Biochemist: The target is the CRISPR type III-B/RAMP module-associated protein Cmr5 from Betaproteobacteria, or possibly one domain of it.

Target sequence: METRNQKHARAAYARVKAVEGWPVEKKYGALALNFPVMVLQSGLAQATGFLLAKGREEHLRYLDDLADVLGEGNGQGFHGKIIASDLGDYQDLTRRTLEAAGWFKRYAQGILKAESTDGEST

Starting minibinder: QKKGESEREERRRFLMERLERLKQQADHFQGQMAAQIEELSALEERKKKAKENGDGDVSELEEEIDEAFEKMEETAQIIDKIEEQILKVLAEMQ

Structure prediction before any mutation:
Amino acid sequence: METRNQKHARAAYARVKAVEGWPVEKKYGALALNFPVMVLQSGLAQATGFLLAKGREEHLRYLDDLADVLGEGNGQGFHGKIIASDLGDYQDLTRRTLEAAGWFKRYAQGILKAESTDGEST
Amino acid sequence: QKKGESEREERRRFLMERLERLKQQADHFQGQMAAQIEELSALEERKKKAKENGDGDVSELEEEIDEAFEKMEETAQIIDKIEEQILKVLAEMQ
Repeated sequence: METRNQKHARAAYARVKAVEGWPVEKKYGALALNFPVMVLQSGLAQATGFLLAKGREEHLRYLDDLADVLGEGNGQGFHGKIIASDLGDYQDLTRRTLEAAGWFKRYAQGILKAESTDGEST
Repeated sequence: QKKGESEREERRRFLMERLERLKQQADHFQGQMAAQIEELSALEERKKKAKENGDGDVSELEEEIDEAFEKMEETAQIIDKIEEQILKVLAEMQ
């Protein structure tokens, strides 16, 4: 039986791998690198709301992929659930989201070759 | 005064040295994660091609893929712990 983290790792791999070779690949990768920090700094509701508000292909695709990995449907439904959540459910969603987003970040680095703007290689 | 300045400088140097050691450890395991992701990608590609060709060896590849995810999960846990320690050092430096 797989743990939640193993399910996240497998599903996120499939989603990030599917982005490889797309025109938005680099933008998606940069988003995947930065999203965990966005959640930590601004909160889950604001971070997911930002993606919907920007609404470009990479924002919507990333939110959809993240929601799918979490078992929360599509990105818009996921955001709606976040907004409607009480404090306990919101805190649990935040923790689960950060766990899944961590895998997206790792795969963006390893598959898409995304580079952190804060941690320059030289 | 002079002693207080020296103690403050010594504490900052200690924290900076610890931060550097933690960064080096994190870099090591990030490199390990990158290699593990490359291995996983190669295994997944081999599985995809085997299915396209109707080969009967898919179950062994699936076991290797499962092991690859297990290794990656272990590496991720190590990285997470190092990152927690980095945050603690940064908080102490404020």

All the structures and outcomes we discuss are computed predictions of the interface, not measurements.

What does the swap L87E do to the starting design, our first reference?

Structural biologist: Leu87, on the binder's second helix, has no steady contact with the target. The mutant scores level with the reference, which stays. Glutamate makes no lasting contact either, so the position probably lies outside the interface. Elsewhere, the binder's Glu73 loses its hydrogen bond to the target's Asn5.

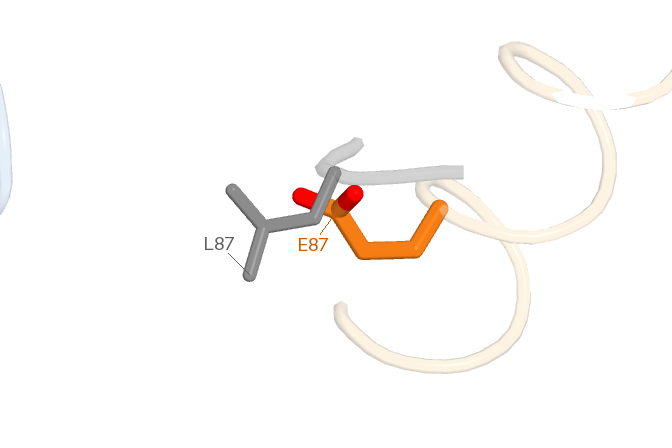
L87E, with no target residue close enough to draw; close-ups show old side chains in gray, new ones in orange and target residues in blue. Here and below, any dashes link polar atoms that lie close in one sampled model; the description keeps to bonds found in a majority of the models.

Biochemist: What about E73V/D80V, on the same helix?

Structural biologist: Glu73 hydrogen-bonds to the target's Asn5 and rests against it, while Asp80 forms a salt bridge with its Arg106. This pair is expected to reduce affinity sharply. Val73 leans on the target's Trp103 instead, Val80 only grazes Arg106, and the binder's contacts around the target's Tyr13 rearrange. Valine can replace neither polar interaction and is a poor helix former, but the two swaps' effects cannot be separated.

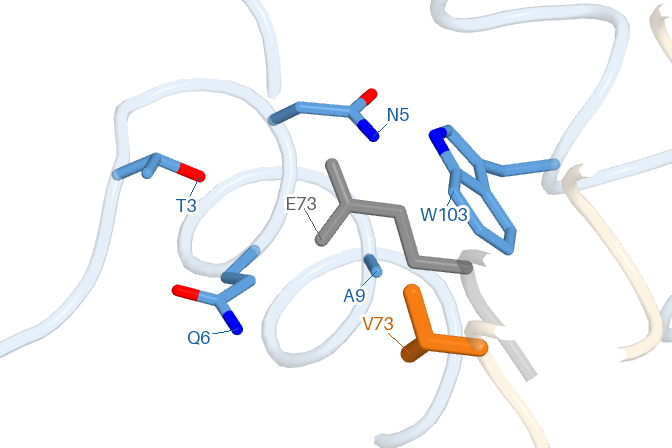
E73V beside the target's Thr3, Asn5, Gln6, Ala9 and Trp103.

Biochemist: And I37L/F69P?

Structural biologist: Ile37, on the first helix, nestles among the target's Arg106, Tyr107, Gly110 and Ile111. Phe69, on the second, covers its Ala9, Arg10 and Tyr13. The mutant scores far below the reference. No reliable binding arrangement emerges, so there are no new contacts to read. Proline removes an aromatic ring and disrupts helical backbone hydrogen bonding, making it the likelier cause, though Leu37 may contribute.

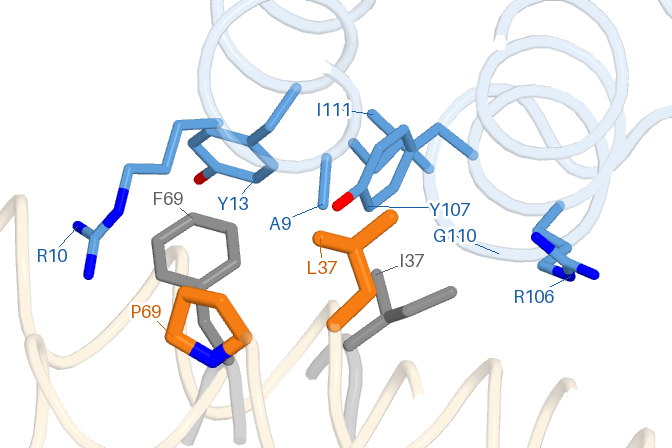
I37L/F69P laid onto the earlier pose, with the target's Ala9, Arg10, Tyr13, Arg106, Tyr107, Gly110 and Ile111.

Biochemist: How does S41V/I79L fare?

Structural biologist: Ser41, on the first helix, hydrogen-bonds to the target's Tyr13, and Ile79, on the second, has no stable partner on the target. Together the swaps are expected to enhance affinity, and this mutant becomes the reference. Val41 lies against the target's Tyr13 and Lys17, and Leu79 reaches its Arg106. The binder's Glu83 also gains salt bridges to the target's Lys105 and Arg106, and Glu73 meets Trp103. Broader nonpolar contact plausibly outweighs the lost hydrogen bond, although neither swap can take the credit alone.

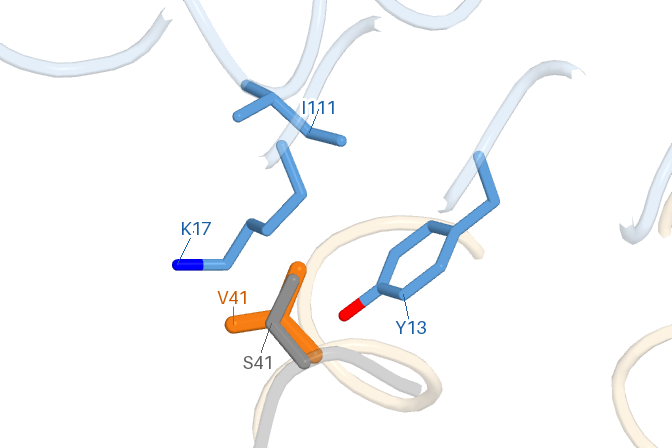
S41V with the target's Tyr13, Lys17 and Ile111.

Biochemist: With Val41 and Leu79 carried forward, what does L40T do?

Structural biologist: Leu40 sits against the target's Tyr13. Predicted affinity is essentially unchanged, so leucine stays. Threonine still touches the ring, suggesting that a smaller side chain suffices. Elsewhere, the binder's Glu45 pairs with the target's Lys17, while its Met33 slips off Arg106.

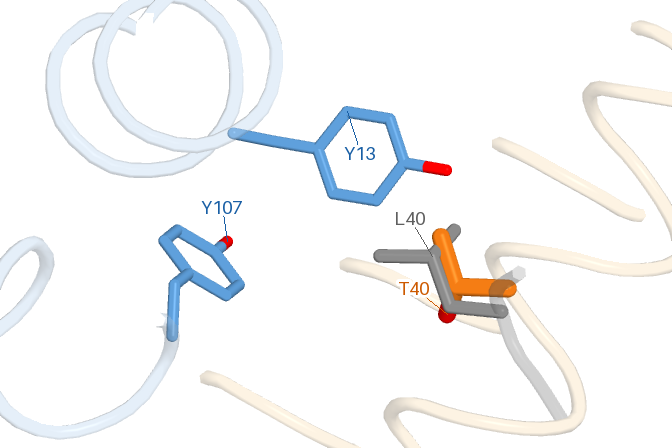
L40T near the target's Tyr13 and Tyr107.

Biochemist: What happens with E44I/D80I?

Structural biologist: Glu44, on the first helix, lies along the target's Tyr13, and Asp80 has its salt bridge to Arg106. The combination scores below the reference. Ile44 keeps the tyrosine contact, but Ile80 hardly reaches the arginine, and the binder's Leu79 loses hold of it too. I suspect the missing charge at 80, although the swap at 44 could share the cost.

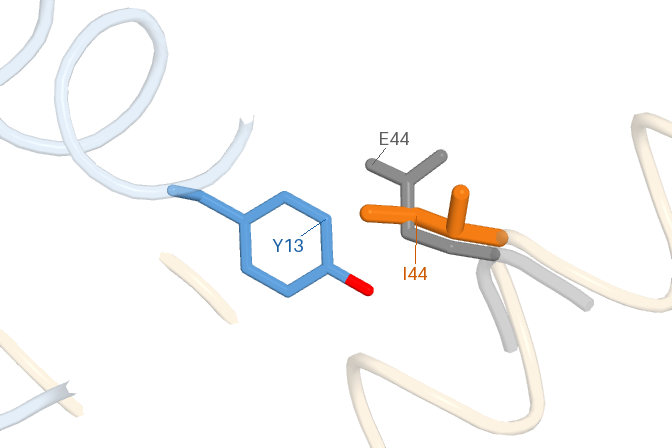
E44I against the target's Tyr13.

Biochemist: And D66E/E83I, both on the second helix?

Structural biologist: Asp66 forms a salt bridge with the target's Arg10, and Glu83 with its Lys105 and Arg106. A large reduction in affinity is expected. Glu66 preserves its bridge, whereas Ile83 finds no steady partner. The binder also loses the contacts from Leu79 to Arg106 and from Glu73 to Asn5. Removing an acid beside a basic patch seems the likelier explanation, but neither swap is isolated.

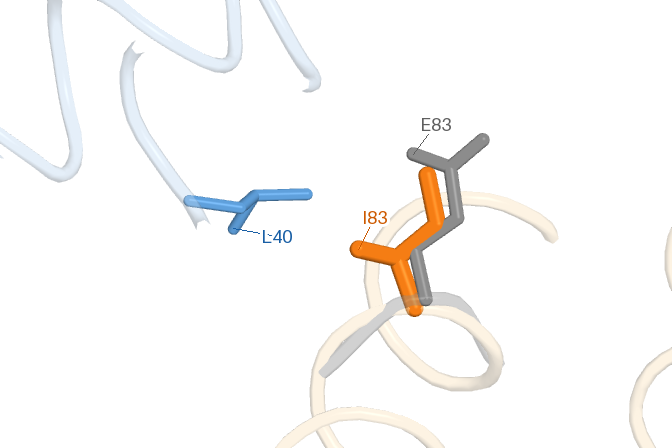
E83I, with the old binder laid onto the new pose and the target's Leu40 drawn.

Biochemist: What does E44R do on its own?

Structural biologist: It reverses the charge of the glutamate lying on the target's Tyr13. The mutant scores below the reference. Arginine still rests on the ring, so the contacts don't explain the drop. A positive charge may be unwelcome on a target helix that carries Arg10 and Lys17.

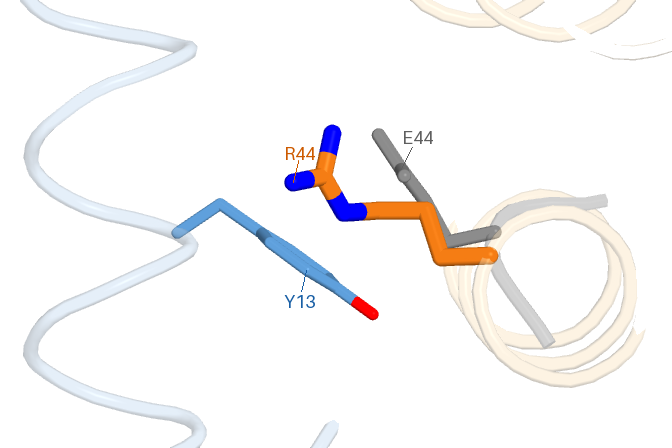
E44R alongside the target's Tyr13.

Biochemist: How about V41L/E44L?

Structural biologist: Both old residues touch the target's Tyr13, and Val41 also reaches its Lys17. These swaps are expected to reduce affinity greatly. The binder settles in a different pose, with Leu41 on Tyr13 and Leu44 over by the target's Gln6 and Arg10. Perhaps the two leucines together favor a poorer fit, but I cannot assign that to either one.

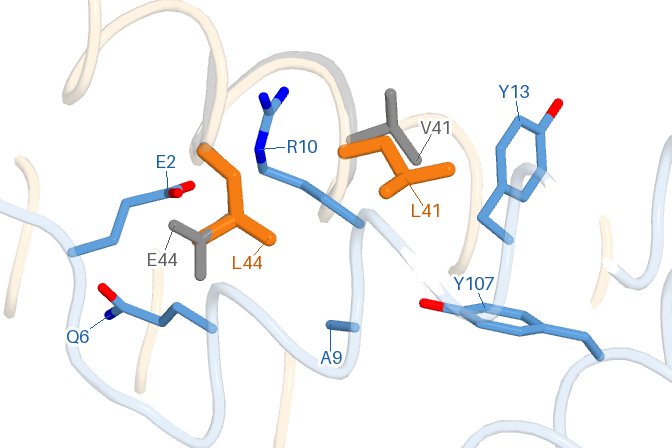
V41L/E44L, with the old binder laid onto the new pose, near the target's Glu2, Gln6, Ala9, Arg10, Tyr13 and Tyr107.

Biochemist: What comes of L79Q?

Structural biologist: Leu79 rests against the target's Arg106. This swap is expected to enhance affinity, and the mutant takes over as the reference. Gln79 hydrogen-bonds to the arginine, whose charged tip probably suits an amide oxygen better than a hydrocarbon. Other binder residues adjust as well: Met33 gains contact with the target's Trp103, Glu73 leaves Asn5 and Trp103 to hydrogen-bond with Thr3, and Glu83 lets go of Lys105.

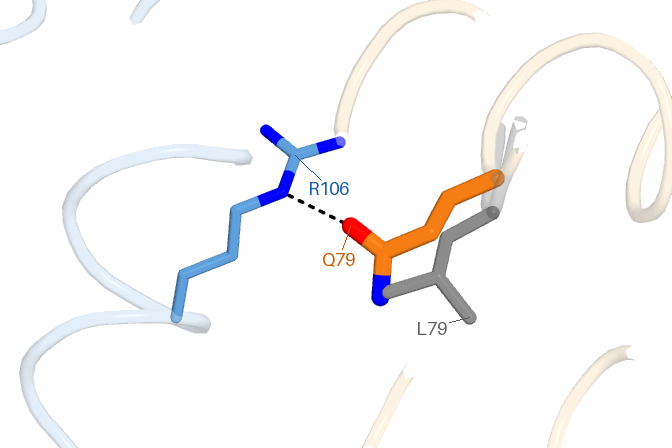
L79Q next to the target's Arg106.

Biochemist: The reference now has Val41 and Gln79. What about V41H?

Structural biologist: In this reference, Val41 touches the target's Tyr13 and Ile111. Histidine scores below it. The new ring hydrogen-bonds to Tyr13 and leans on Lys17, but both it and the binder's Ile37 are out of contact with Ile111. This spot appears to prefer an aliphatic side chain to a polar ring, even one that makes a hydrogen bond.

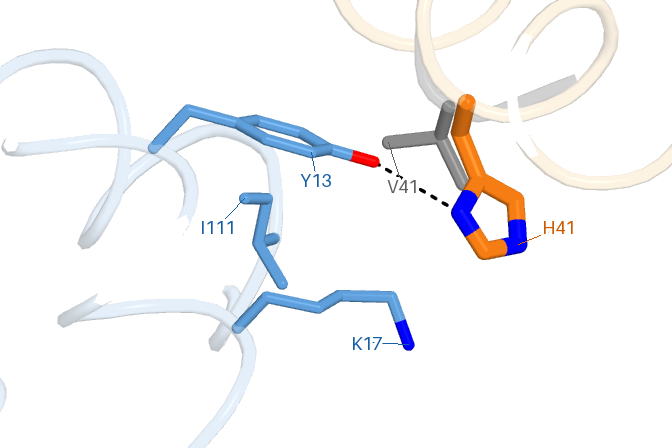
V41H among the target's Tyr13, Lys17 and Ile111.

Biochemist: And Q30E, on the first helix?

Structural biologist: Gln30 just brushes the target's Gln109. The mutant scores about the same as the reference and is not kept. Glu30 does hydrogen-bond to Gln109, but at the rim of an interface such a bond probably offers little over bonding to water.

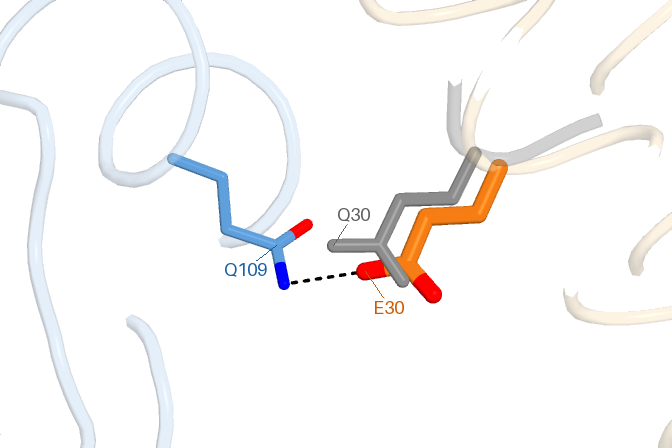
Q30E with the target's Gln109.

Biochemist: What does A76Q do?

Structural biologist: Ala76, on the second helix, sits against the target's Trp103. No appreciable change in affinity is expected, so alanine remains. Glutamine keeps that contact, reaches the target's Arg106 and hydrogen-bonds to its Asn5, while the binder's Glu73 switches from Thr3 to Asn5. There seems to be room for a longer side chain, though the cost of ordering it may cancel the extra contacts.

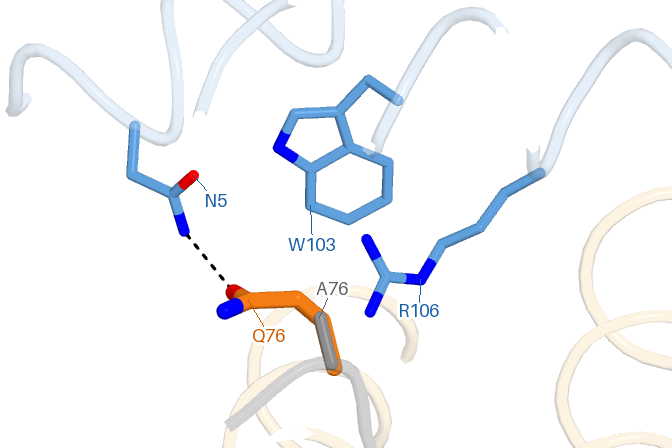
A76Q near the target's Asn5, Trp103 and Arg106.

Biochemist: How does E44M compare?

Structural biologist: Glu44 still lies along the target's Tyr13. The mutant scores on a par with the reference, which stands. Methionine covers the same ring, although the binder's Val41 loses touch with it and Ile37 parts from the target's Ile111. Apparently position 44 can do without a negative charge.

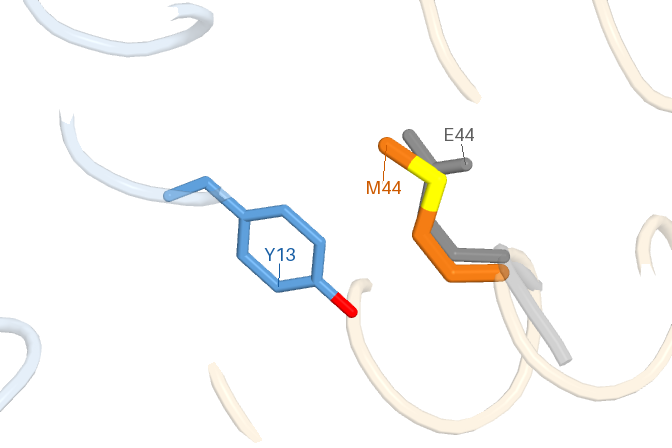
E44M beside the target's Tyr13.

Biochemist: And E44D/L87E?

Structural biologist: That shortens the acid on the target's Tyr13 and replaces a leucine with no stable target contact. Predicted affinity holds steady, and neither swap is carried forward. Asp44 touches Tyr13 and hydrogen-bonds to it, while Glu87 again has no partner. The binder's Phe69 gains contact with that tyrosine as Val41 loses it, so the changes may simply balance.

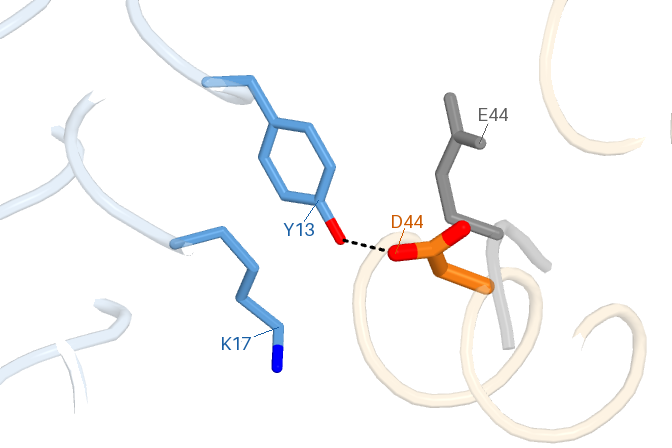
E44D near the target's Tyr13 and Lys17.

Biochemist: What happens with Q30E/Q79L?

Structural biologist: Gln30 skims the target's Gln109, and Gln79 hydrogen-bonds to its Arg106. This mutant scores far below the reference. Glu30 has no steady contact this time, and Leu79 scarcely meets the arginine. Since Q30E alone makes little difference, losing the hydrogen bond at 79 is the likely cause, in keeping with the earlier gain from L79Q.

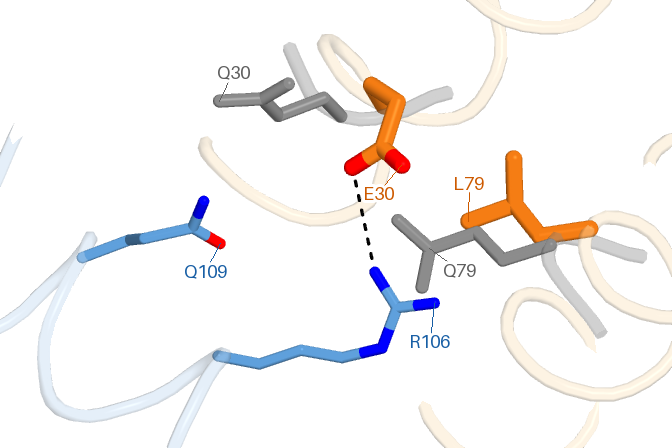
Q30E/Q79L with the target's Arg106 and Gln109.

Biochemist: What about V41L by itself?

Structural biologist: Val41 contacts the target's Tyr13 and Ile111. Leucine is expected to leave affinity much as it is, so valine stays. Leu41 keeps both contacts and adds Lys17. The binder's Ile37 loses Ile111, while its Phe69 gains Tyr13. Either aliphatic residue seems to fit, which suggests that the large drop with V41L/E44L comes from Leu44 or the pairing, though that mutant is built on an earlier reference.

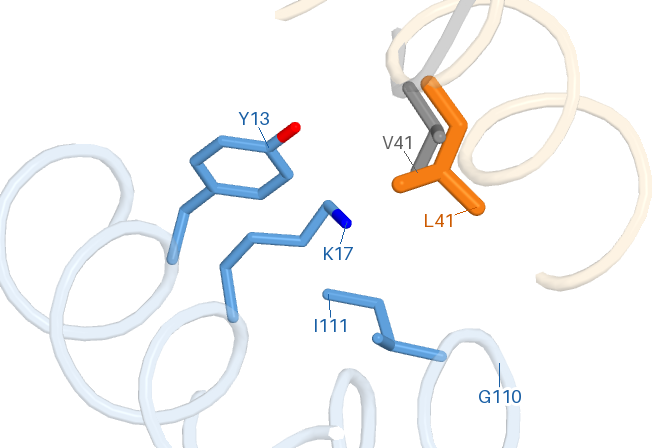
V41L among the target's Tyr13, Lys17, Gly110 and Ile111.

Biochemist: How does Q30M/A76D turn out?

Structural biologist: Gln30 is only marginally in touch with the target's Gln109, and Ala76 rests on its Trp103. The pair is expected to reduce affinity. Met30 remains marginal, while Asp76 keeps the tryptophan contact and forms a salt bridge with Arg106, against which the binder's Gln79 now also leans. The contacts alone don't account for the loss. Partly burying a charge against tryptophan could be costly, which would fit neutral glutamine being tolerated there, but Met30 cannot be ruled out.

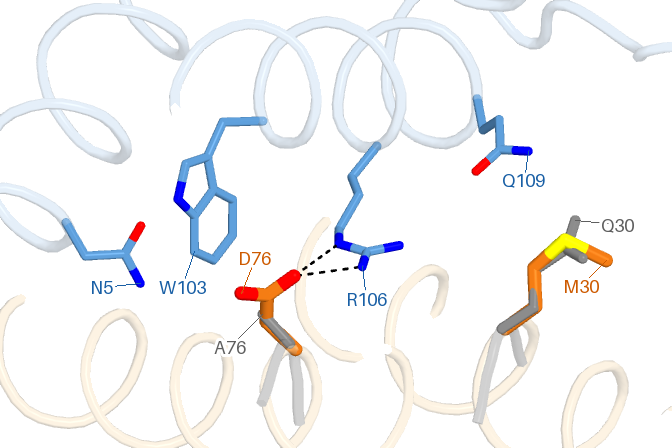
Q30M/A76D with the target's Asn5, Trp103, Arg106 and Gln109.

Biochemist: And E38K?

Structural biologist: Glu38, on the first helix, forms a salt bridge with Lys113 in a target loop. The mutant scores roughly level with the reference and is not adopted. Lys38 has no lasting target contact, and the binder's Phe69 picks up Tyr13. The bridge is probably exposed and worth little, and a flexible lysine can turn away from the like charge.

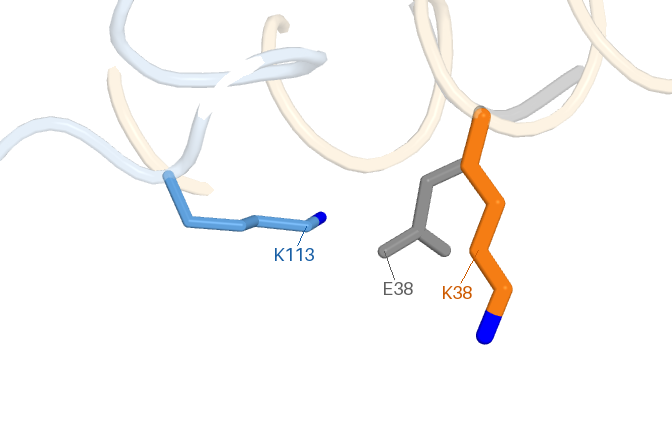
E38K near the target's Lys113.

Biochemist: Which design comes out best overall?

Structural biologist: The one carrying S41V and I79Q, the latter reached by way of leucine. It scores far above the starting design, and its interface is predicted with confidence.

Final sequence: QKKGESEREERRRFLMERLERLKQQADHFQGQMAAQIEELVALEERKKKAKENGDGDVSELEEEIDEAFEKMEETAQIQDKIEEQILKVLAEMQ

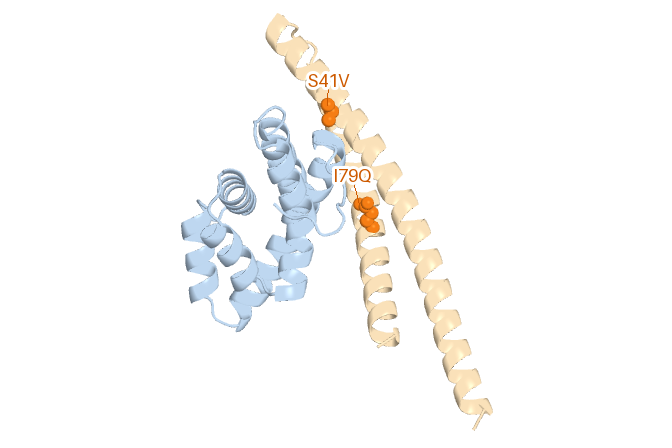
The whole final complex, with the target in pale blue, the binder in pale orange and the side chains that differ from the start as orange spheres.

Biochemist: So what does this target want from a binder?

Structural biologist: The predictions favor a nonpolar core with polar partners for the target's arginines. The binder's Met33, Ile37, Met72 and Ala76 cover the target's surface from Trp103 to Ile111, and Phe69 lies over its Ala9 and Arg10, though none of these is shown individually to be essential. Position 41 does best with valine or leucine against the target's Tyr13 and Ile111.

The clearest single preference is glutamine at 79, hydrogen-bonded to the target's Arg106. The predictions also favor keeping the binder's acids at 66, facing Arg10, at 73, near Thr3 and Gln6, and at 80 and 83, toward Arg106, although that evidence comes from paired swaps. Positions 30, 38, 40 and 87 each tolerate a change, and 44 accepts glutamate, aspartate or methionine.

The predictions disfavor histidine at 41, arginine at 44 and a return to leucine at 79. Less certainly, they argue against proline at 69, leucine at 44, aspartate at 76 and hydrophobic replacements for the second helix's acids. A new hydrogen bond or salt bridge does not by itself guarantee higher predicted affinity.